The target was a Mor transcription activator domain-containing protein from Bacillota.

Target sequence, possibly a single domain of the protein: MPKSVSFAEIKPIIGEEAALRLIDKYADSQVYIPNKMPEFPNPETRNEYIRNLSYSGKSIQELAEQFDLSKGYIYKILAGKN

Starting antibody Fv, numbered sequentially along each chain: VH: QVQLQQWGAGLLKPSETLSLTCAVYGGSDDAIFRSWIRQPPGKGLEWIGEIEESGYANYNPSLKSRVTISVDTSKNQFSLKLSSVTAADTAVYYCARAVPLDDTLAIVNWGQGTLVTVSS VL: DVVMTQSPLSLPVTPGEPASISCRSSQSVLNSNGSNLLDWYLQKPGQSPQLLIYLASNRFSGVPDRFSGSGSGTDFTLKISRVEAEDVGVYYCMQNKRAPDTFGQGTKVEIK

In silico complex, binder last:
Amino acid sequence: MPKSVSFAEIKPIIGEEAALRLIDKYADSQVYIPNKMPEFPNPETRNEYIRNLSYSGKSIQELAEQFDLSKGYIYKILAGKN
Amino acid sequence: QVQLQQWGAGLLKPSETLSLTCAVYGGSDDAIFRSWIRQPPGKGLEWIGEIEESGYANYNPSLKSRVTISVDTSKNQFSLKLSSVTAADTAVYYCARAVPLDDTLAIVNWGQGTLVTVSS
Amino acid sequence: DVVMTQSPLSLPVTPGEPASISCRSSQSVLNSNGSNLLDWYLQKPGQSPQLLIYLASNRFSGVPDRFSGSGSGTDFTLKISRVEAEDVGVYYCMQNKRAPDTFGQGTKVEIK
């Protein structure tokens, strides 16, 4: 069961400058903090790998389960850079 | 506004094949998933399966050996076939469309439902 | 399969009073992006189901703000702040994280 944390708990960990950038870019948003560093260096690299797997025959349902992403998010990756 | 209309035979004998068709009206057929859901009289909803834009079908394992979902893109229609029916397959059958909402594919458009009765 | 368990199964309410429906999943429906893949549907008498809430807490277009969803992981709640006569029907939660998609048993809301 994932925990919920307040922004006040996050701010001292990342510092004020990073906290202000988070607010500037992602105000009123939720984020999942994973239990380990992601396998890919950035989402764009992961997404290109997902597109290649789709070209090789993986379904949206299979990709969603493999990468622990929603079917809607997988669809957006496959439809382009939205 | 997208609307779904469905049709097919409503009375079957045991061992026959249930066959229902769903037509999509009111825009281009841009659904990501086309689904069938059923509801036995007085009971809850059961997901039968879905077919992705690519043509991959995902079926409820409880029905997988008997079910086929197919798409006719030229007619903007999709269909359900369920073979070897028994009285346990008596239900209202719904066709549905899942569309993108934020980061999910949500079932937004539902057909009017078709009661299929399998005589005992 | 992910089993969805709703409570109560029957919920008689007085118009104008709040209502609360619980949905529990046998496995977490929270994904790596922090999305809870849990939707709520209402089936009014004699009608097809209609989407109310998607991603646990987002109201679908046209759904009145007296409906709200909350929860995460395995425990979810749908609340109606002031029940109206048009809100009667059967409410279903549904998960779409793992195939097959599965619904709760339904909660019948009716005027007492």

Nothing here was measured; every structure and every effect on binding is a prediction.

The mutant combining heavy-chain Leu105Ile with light-chain Lys97Thr, modelled with the target, appeared to be a far weaker binder than the starting design. Leu105, in CDR-H3, had rested against target Lys71 and Gly72, and Lys97, in CDR-L3, had formed a salt bridge with target Asp68. The mutant could not be placed reliably on the target, so its contacts offered no explanation, and neither mutation could be blamed alone. The starting sequence remained the working design.

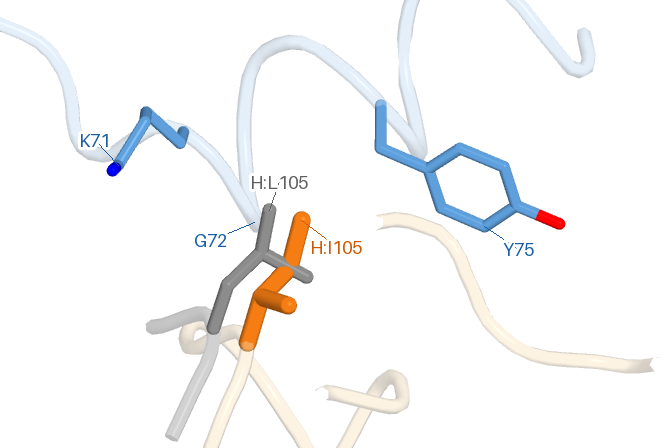
Heavy-chain Leu105Ile beside target Lys71, Gly72 and Tyr75, with the old side chain gray, the new one orange and target residues blue. In every panel, a dashed line is a polar contact in that particular model; the text follows the consensus of the predictions, so the two can differ.

For heavy-chain Pro100Leu, the computed verdict was stabilizing for binding. Proline at this CDR-H3 position had lain against target Tyr75, whereas leucine reached Gly72 and Lys76 in the same helix. Glycine leaves a helix surface exposed and lysine has a long aliphatic stem, so together they plausibly suited a longer hydrophobic side chain. This mutant became the working design.

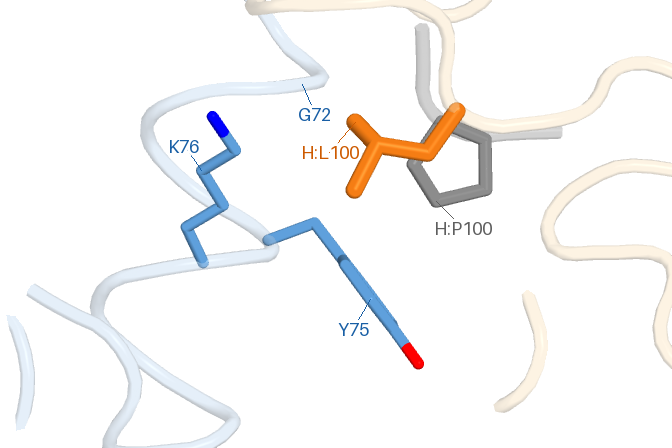
Heavy-chain Pro100Leu with target Gly72, Tyr75 and Lys76.

With light-chain Arg98Thr, predicted affinity for the target was maintained. The CDR-L3 arginine had only grazed target Gln61 and Glu65, and threonine made no lasting contact. Light-chain Ala99 lost its backbone hydrogen bond to target Glu65, while light-chain Asn33 picked up target Leu69. Arg98 seemed to contribute little at this stage, and the mutation was not kept.

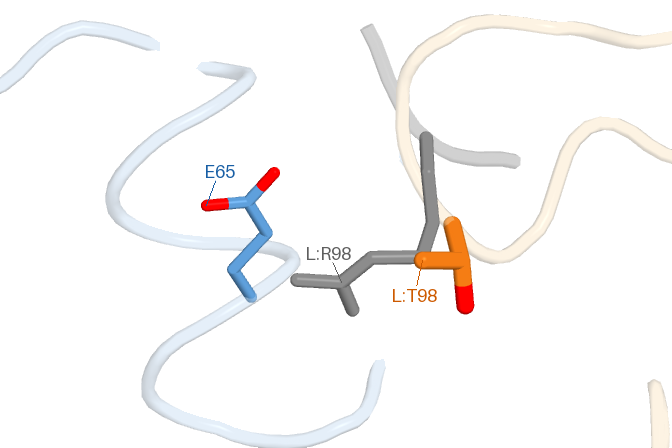
Heavy-chain and target context aside, light-chain Arg98Thr is shown with target Glu65.

The heavy-chain Asp103Gly mutant was modelled as a far weaker binder than the working design. Asp103, in CDR-H3, had formed a salt bridge with target Lys76, leaned on Tyr73 and hydrogen-bonded through its backbone to Ser70 and Tyr73. Glycine merely brushed this helix, and neighbouring heavy-chain Asp102 lost its backbone hydrogen bond to target Lys76. Removing the side chain took away charge and packing, and probably loosened the loop as well. Asp103 stayed.

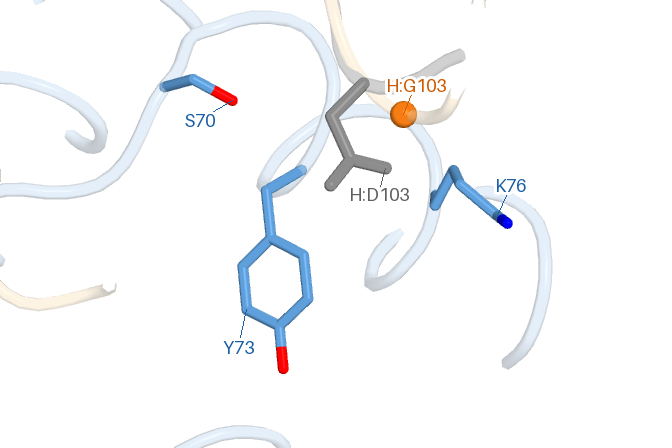
Heavy-chain Asp103Gly with target Ser70, Tyr73 and Lys76.

Light-chain Lys97Tyr was computed to be neutral for binding. The salt bridge to target Asp68 gave way to a hydrogen bond and packing against the same loop residue, and light-chain Arg98 took over the charge pairing. That compensation may explain why the lysine could be spared. The working design was unchanged.

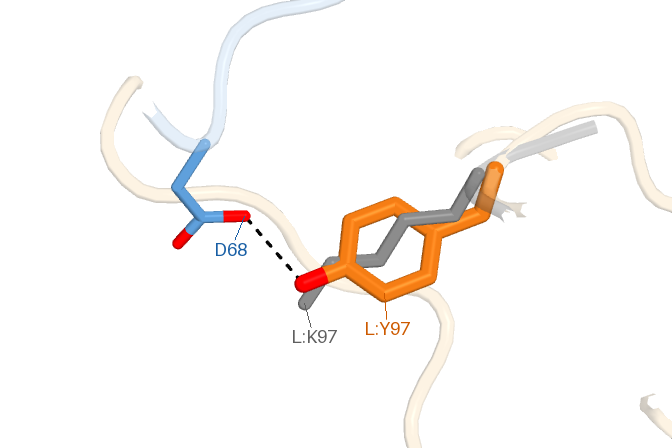
Light-chain Lys97Tyr with target Asp68.

After heavy-chain Tyr56Asn, expected affinity stayed about the same. The smaller CDR-H2 side chain still sat against Ser59 in a target loop, suggesting that this contact did not need an aromatic ring. Heavy-chain Glu52 lost its contact with target Ser59 and its hydrogen bond to the Gln61 backbone, at no evident cost. Tyr56 was retained.

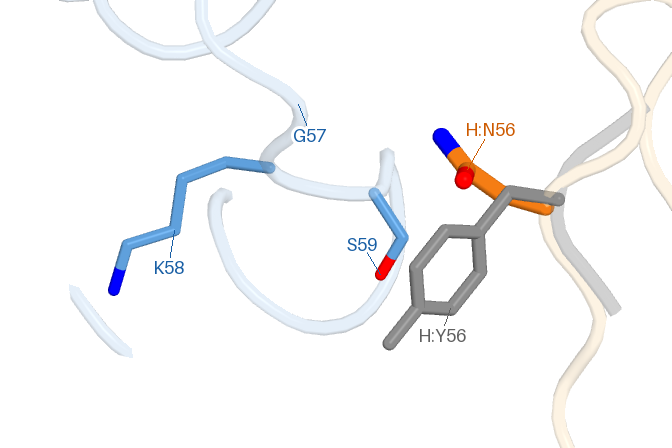
Heavy-chain Tyr56Asn with target Gly57, Lys58 and Ser59, the old binder laid onto the new pose.

In the modelled complex, the heavy-chain Phe33Val mutant seemed no different as a binder. The CDR-H1 ring had lain against target Ile60 and Lys71, while valine held no persistent contact, and light-chain Asp101 also lost its salt bridge to target Lys71. The contacts did not explain why these losses were tolerated. The mutation was not carried forward.

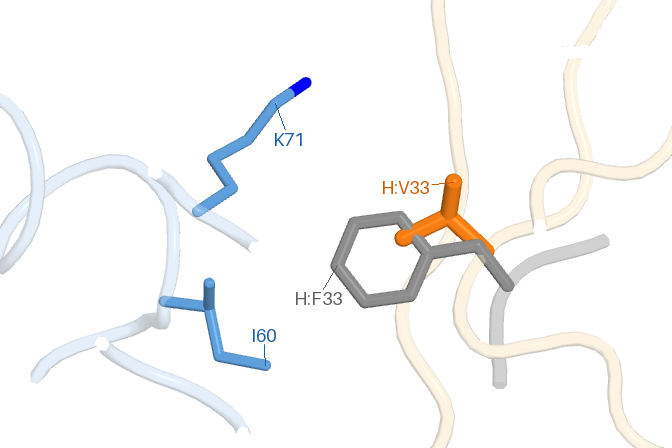
Heavy-chain Phe33Val with target Ile60 and Lys71.

The predicted effect of heavy-chain Glu52Ser with light-chain Asn96Gln was destabilizing. Glu52, in CDR-H2, had packed against target Ser59 and Ile60 and hydrogen-bonded to the backbone of Ile60 and Gln61. A carboxylate suits the exposed amides at the start of a helix, and serine, probably too short, kept none of these contacts. Heavy-chain Glu53 gained a hydrogen bond to target Tyr75, while light-chain position 96, in CDR-L3, only skimmed target Lys71 before and after. The contacts pointed to Glu52, but the mutations were not separated, and both were dropped.

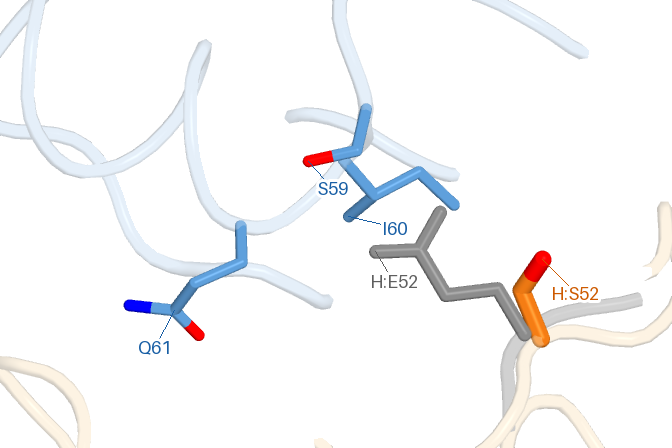
Heavy-chain Glu52Ser with target Ser59, Ile60 and Gln61.

With heavy-chain Leu105Glu, predicted affinity improved. Leucine had offered only packing against target Lys71 and Gly72. Glutamate kept the packing against Lys71, added a salt bridge to it and hydrogen-bonded to the backbone of both residues. They sit at the start of a helix, where free amides and a positive side chain likely favored an acid. Elsewhere, heavy-chain Tyr56 gained contact with target Gly57 and light-chain Ser32 bonded to the target Phe67 backbone, while heavy-chain Glu52 and Asp102 gave up some contacts. The mutation joined Pro100Leu in the working design.

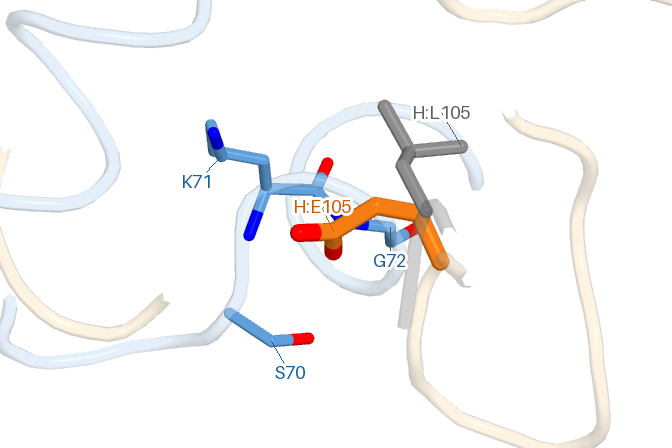
Heavy-chain Leu105Glu with target Ser70, Lys71 and Gly72.

The light-chain Leu37Trp mutant was modelled as a weaker binder. Leu37, in CDR-L1, had touched target Ser70, and tryptophan extended this to Leu69 in the same loop. However, heavy-chain Phe33 lost target Ile60, and heavy-chain Tyr56 moved from target Gly57 to Gln61 and Glu62. The bulky ring may have shifted the fit across the interface. Leu37 stayed.

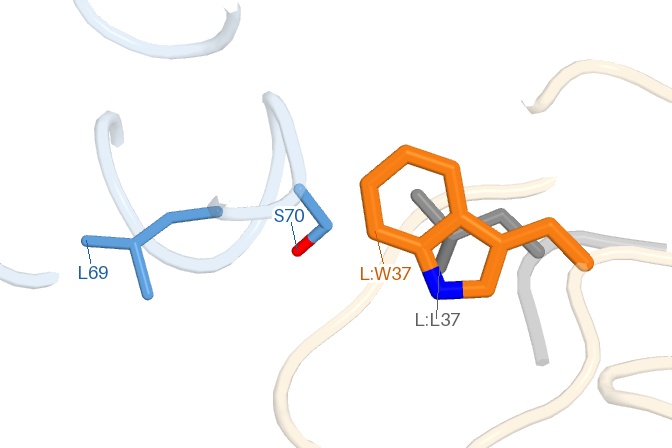
Light-chain Leu37Trp with target Leu69 and Ser70.

Heavy-chain Glu52Leu/Asp103Trp was computed to be strongly destabilizing for binding. Leu52 still touched target Ile60 but could not hydrogen-bond to its backbone. Trp103 spread over target Tyr73, Lys76 and Asn82 and made backbone hydrogen bonds to Ser70 and Tyr73, but had no charge to offer Lys76. Heavy-chain Phe33 and Tyr56 also lost target Ile60 and Gly57, respectively. Broader packing apparently could not replace the acidic groups, though each mutation's share was unknown. Neither was kept.

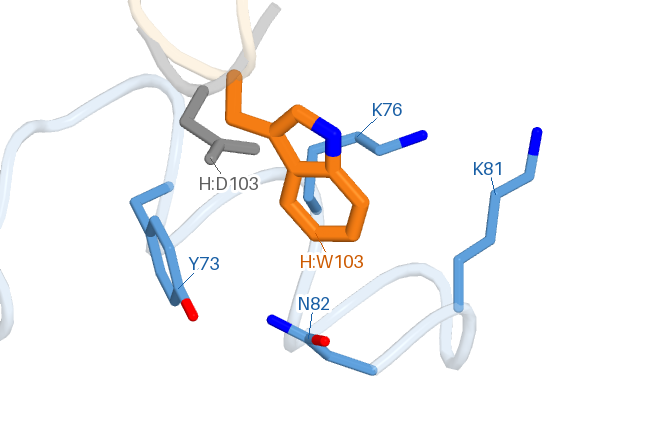
Heavy-chain Asp103Trp with target Tyr73, Lys76, Lys81 and Asn82.

With heavy-chain Thr104Tyr and light-chain Asp101Pro together, expected affinity held level. Position 104, in CDR-H3, only brushed the target around Ser70 and Gly72 with either side chain. Proline in CDR-L3 gave up the salt bridge to target Lys71, perhaps tolerably because heavy-chain Glu50 and Glu105 were there to pair with that lysine. Heavy-chain Asp103 gained contacts with target Tyr73 and Lys76, while some around target Gly57 and Ile60 were lost. Opposing effects could have cancelled, and the working design stood.

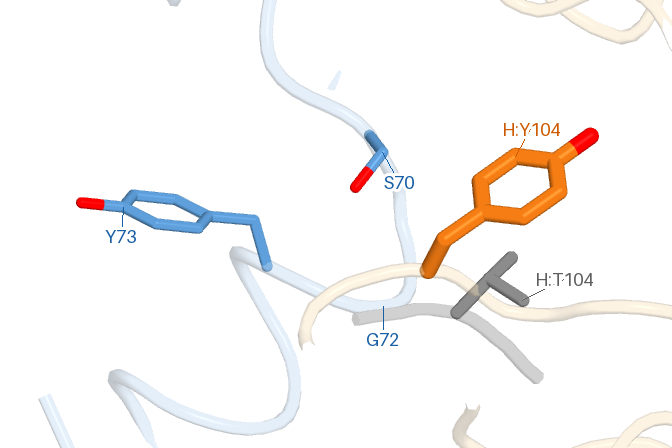
Heavy-chain Thr104Tyr with target Ser70, Gly72 and Tyr73.

Modelled with the target, the heavy-chain Asp102Tyr/Glu105Met mutant appeared to bind more weakly. Asp102 had scarcely reached target Lys76, and tyrosine made a backbone hydrogen bond to it. Met105 lay against target Lys71, Gly72 and Tyr75 but lacked glutamate's salt bridge and hydrogen bonds. Heavy-chain Asp103 gained backbone hydrogen bonds yet lost its salt bridge to target Lys76, while light-chain Arg98 gained one to target Glu65. The result was consistent with a preference for acid along the Lys71 helix, without isolating either mutation. Both were discarded.

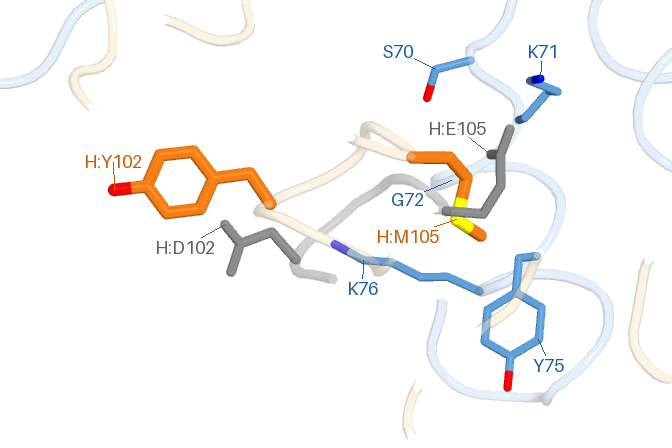
Heavy-chain Asp102Tyr/Glu105Met with target Ser70, Lys71, Gly72, Tyr75 and Lys76.

For heavy-chain Asp103Met, the computed verdict was destabilizing. Methionine kept the backbone hydrogen bond to target Ser70 and the packing against Tyr73, but could only rest against Lys76 where aspartate had formed a salt bridge. Heavy-chain Tyr56 also lost packing against target Gly57. Taken with the larger predicted drop for glycine, this suggested that a side chain helped here and a negative charge helped further. Asp103 was retained.

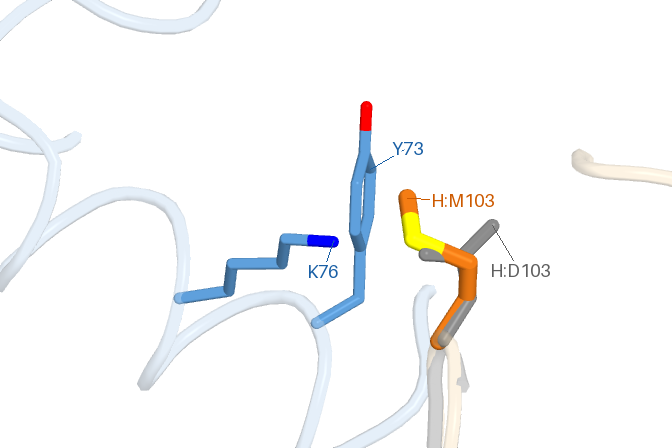
Heavy-chain Asp103Met with target Tyr73 and Lys76.

Heavy-chain Phe33Tyr left predicted affinity essentially unchanged. Tyrosine stayed against target Lys71 but lost Ile60. In the heavy chain, Asp29, Ile32 and Glu52 gained contacts with target Tyr75, Lys71 and Gln61, respectively, while Tyr56 lost target Gly57 and Glu105 lost its salt bridge to target Lys71. Position 33 again looked tolerant, and the salt bridge was probably not the whole of Glu105's value. Phe33 stayed.

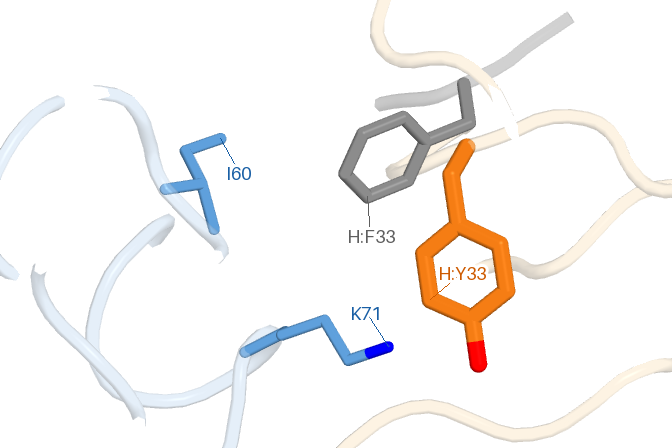
Heavy-chain Phe33Tyr with target Ile60 and Lys71.

The light-chain Ala99Ser/Asp101Tyr mutant was modelled as a stronger binder than the working design. In CDR-L3, Ala99 had by now only a glancing contact with target Gln61 and Glu65. Serine settled against Gln61 and made a backbone hydrogen bond to Glu65, as alanine had in the starting design. Tyr101 exchanged the salt bridge to target Lys71 for a hydrogen bond and packing, and light-chain Ser32 lost its bond to the target Phe67 backbone. With heavy-chain acids already pairing with that lysine, a ring along its stem may have been worth more than another charge, but the gain could not be assigned to either mutation. Both were kept.

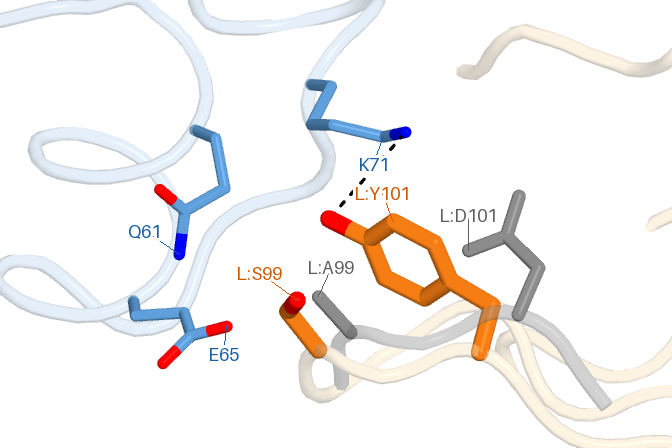
Light-chain Ala99Ser/Asp101Tyr with target Gln61, Glu65 and Lys71.

The best design overall carried heavy-chain Pro100Leu/Leu105Glu and light-chain Ala99Ser/Asp101Tyr. It was predicted to bind far better than the starting design, with moderate confidence in the modelled interface.

Final sequence: VH: QVQLQQWGAGLLKPSETLSLTCAVYGGSDDAIFRSWIRQPPGKGLEWIGEIEESGYANYNPSLKSRVTISVDTSKNQFSLKLSSVTAADTAVYYCARAVLLDDTEAIVNWGQGTLVTVSS VL: DVVMTQSPLSLPVTPGEPASISCRSSQSVLNSNGSNLLDWYLQKPGQSPQLLIYLASNRFSGVPDRFSGSGSGTDFTLKISRVEAEDVGVYYCMQNKRSPYTFGQGTKVEIK

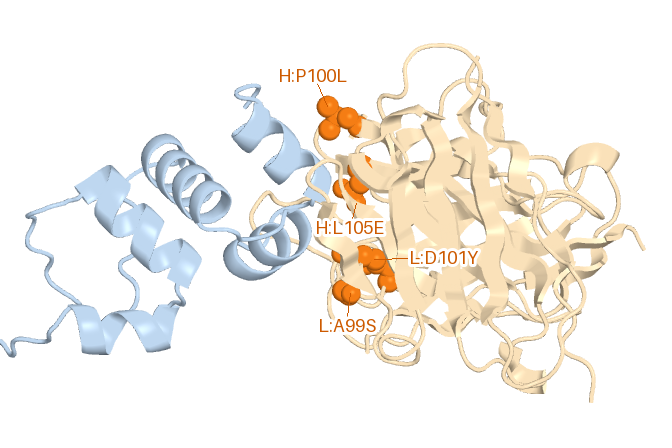
The whole final complex, with the target pale blue, the binder pale orange and side chains that differ from the start as orange spheres.

The predictions favored a binder built around the target helix running from Lys71 to Lys76, with aspartate at heavy-chain 103 for Lys76, glutamate at heavy-chain 105 for Lys71 and the adjoining backbone, and leucine at heavy-chain 100 across Gly72 and Lys76. Light-chain Ser99 and Tyr101 were favored as a pair, facing target Gln61, Glu65 and Lys71. Heavy-chain Glu52 looked worth keeping for the target Ile60 backbone, although it was never mutated alone.

Heavy-chain Glu50, paired with target Lys71, and light-chain Asn31 and Ser32, holding target Asp68, also carried the modelled interface but went untested. Heavy-chain 33 and 56 and light-chain 97 and 98 each accepted lone substitutions with little predicted effect. The predictions disfavored removing the side chain at heavy-chain 103, trading the acids at heavy-chain 52, 103 and 105 for uncharged residues even when packing increased, and placing tryptophan at light-chain 37.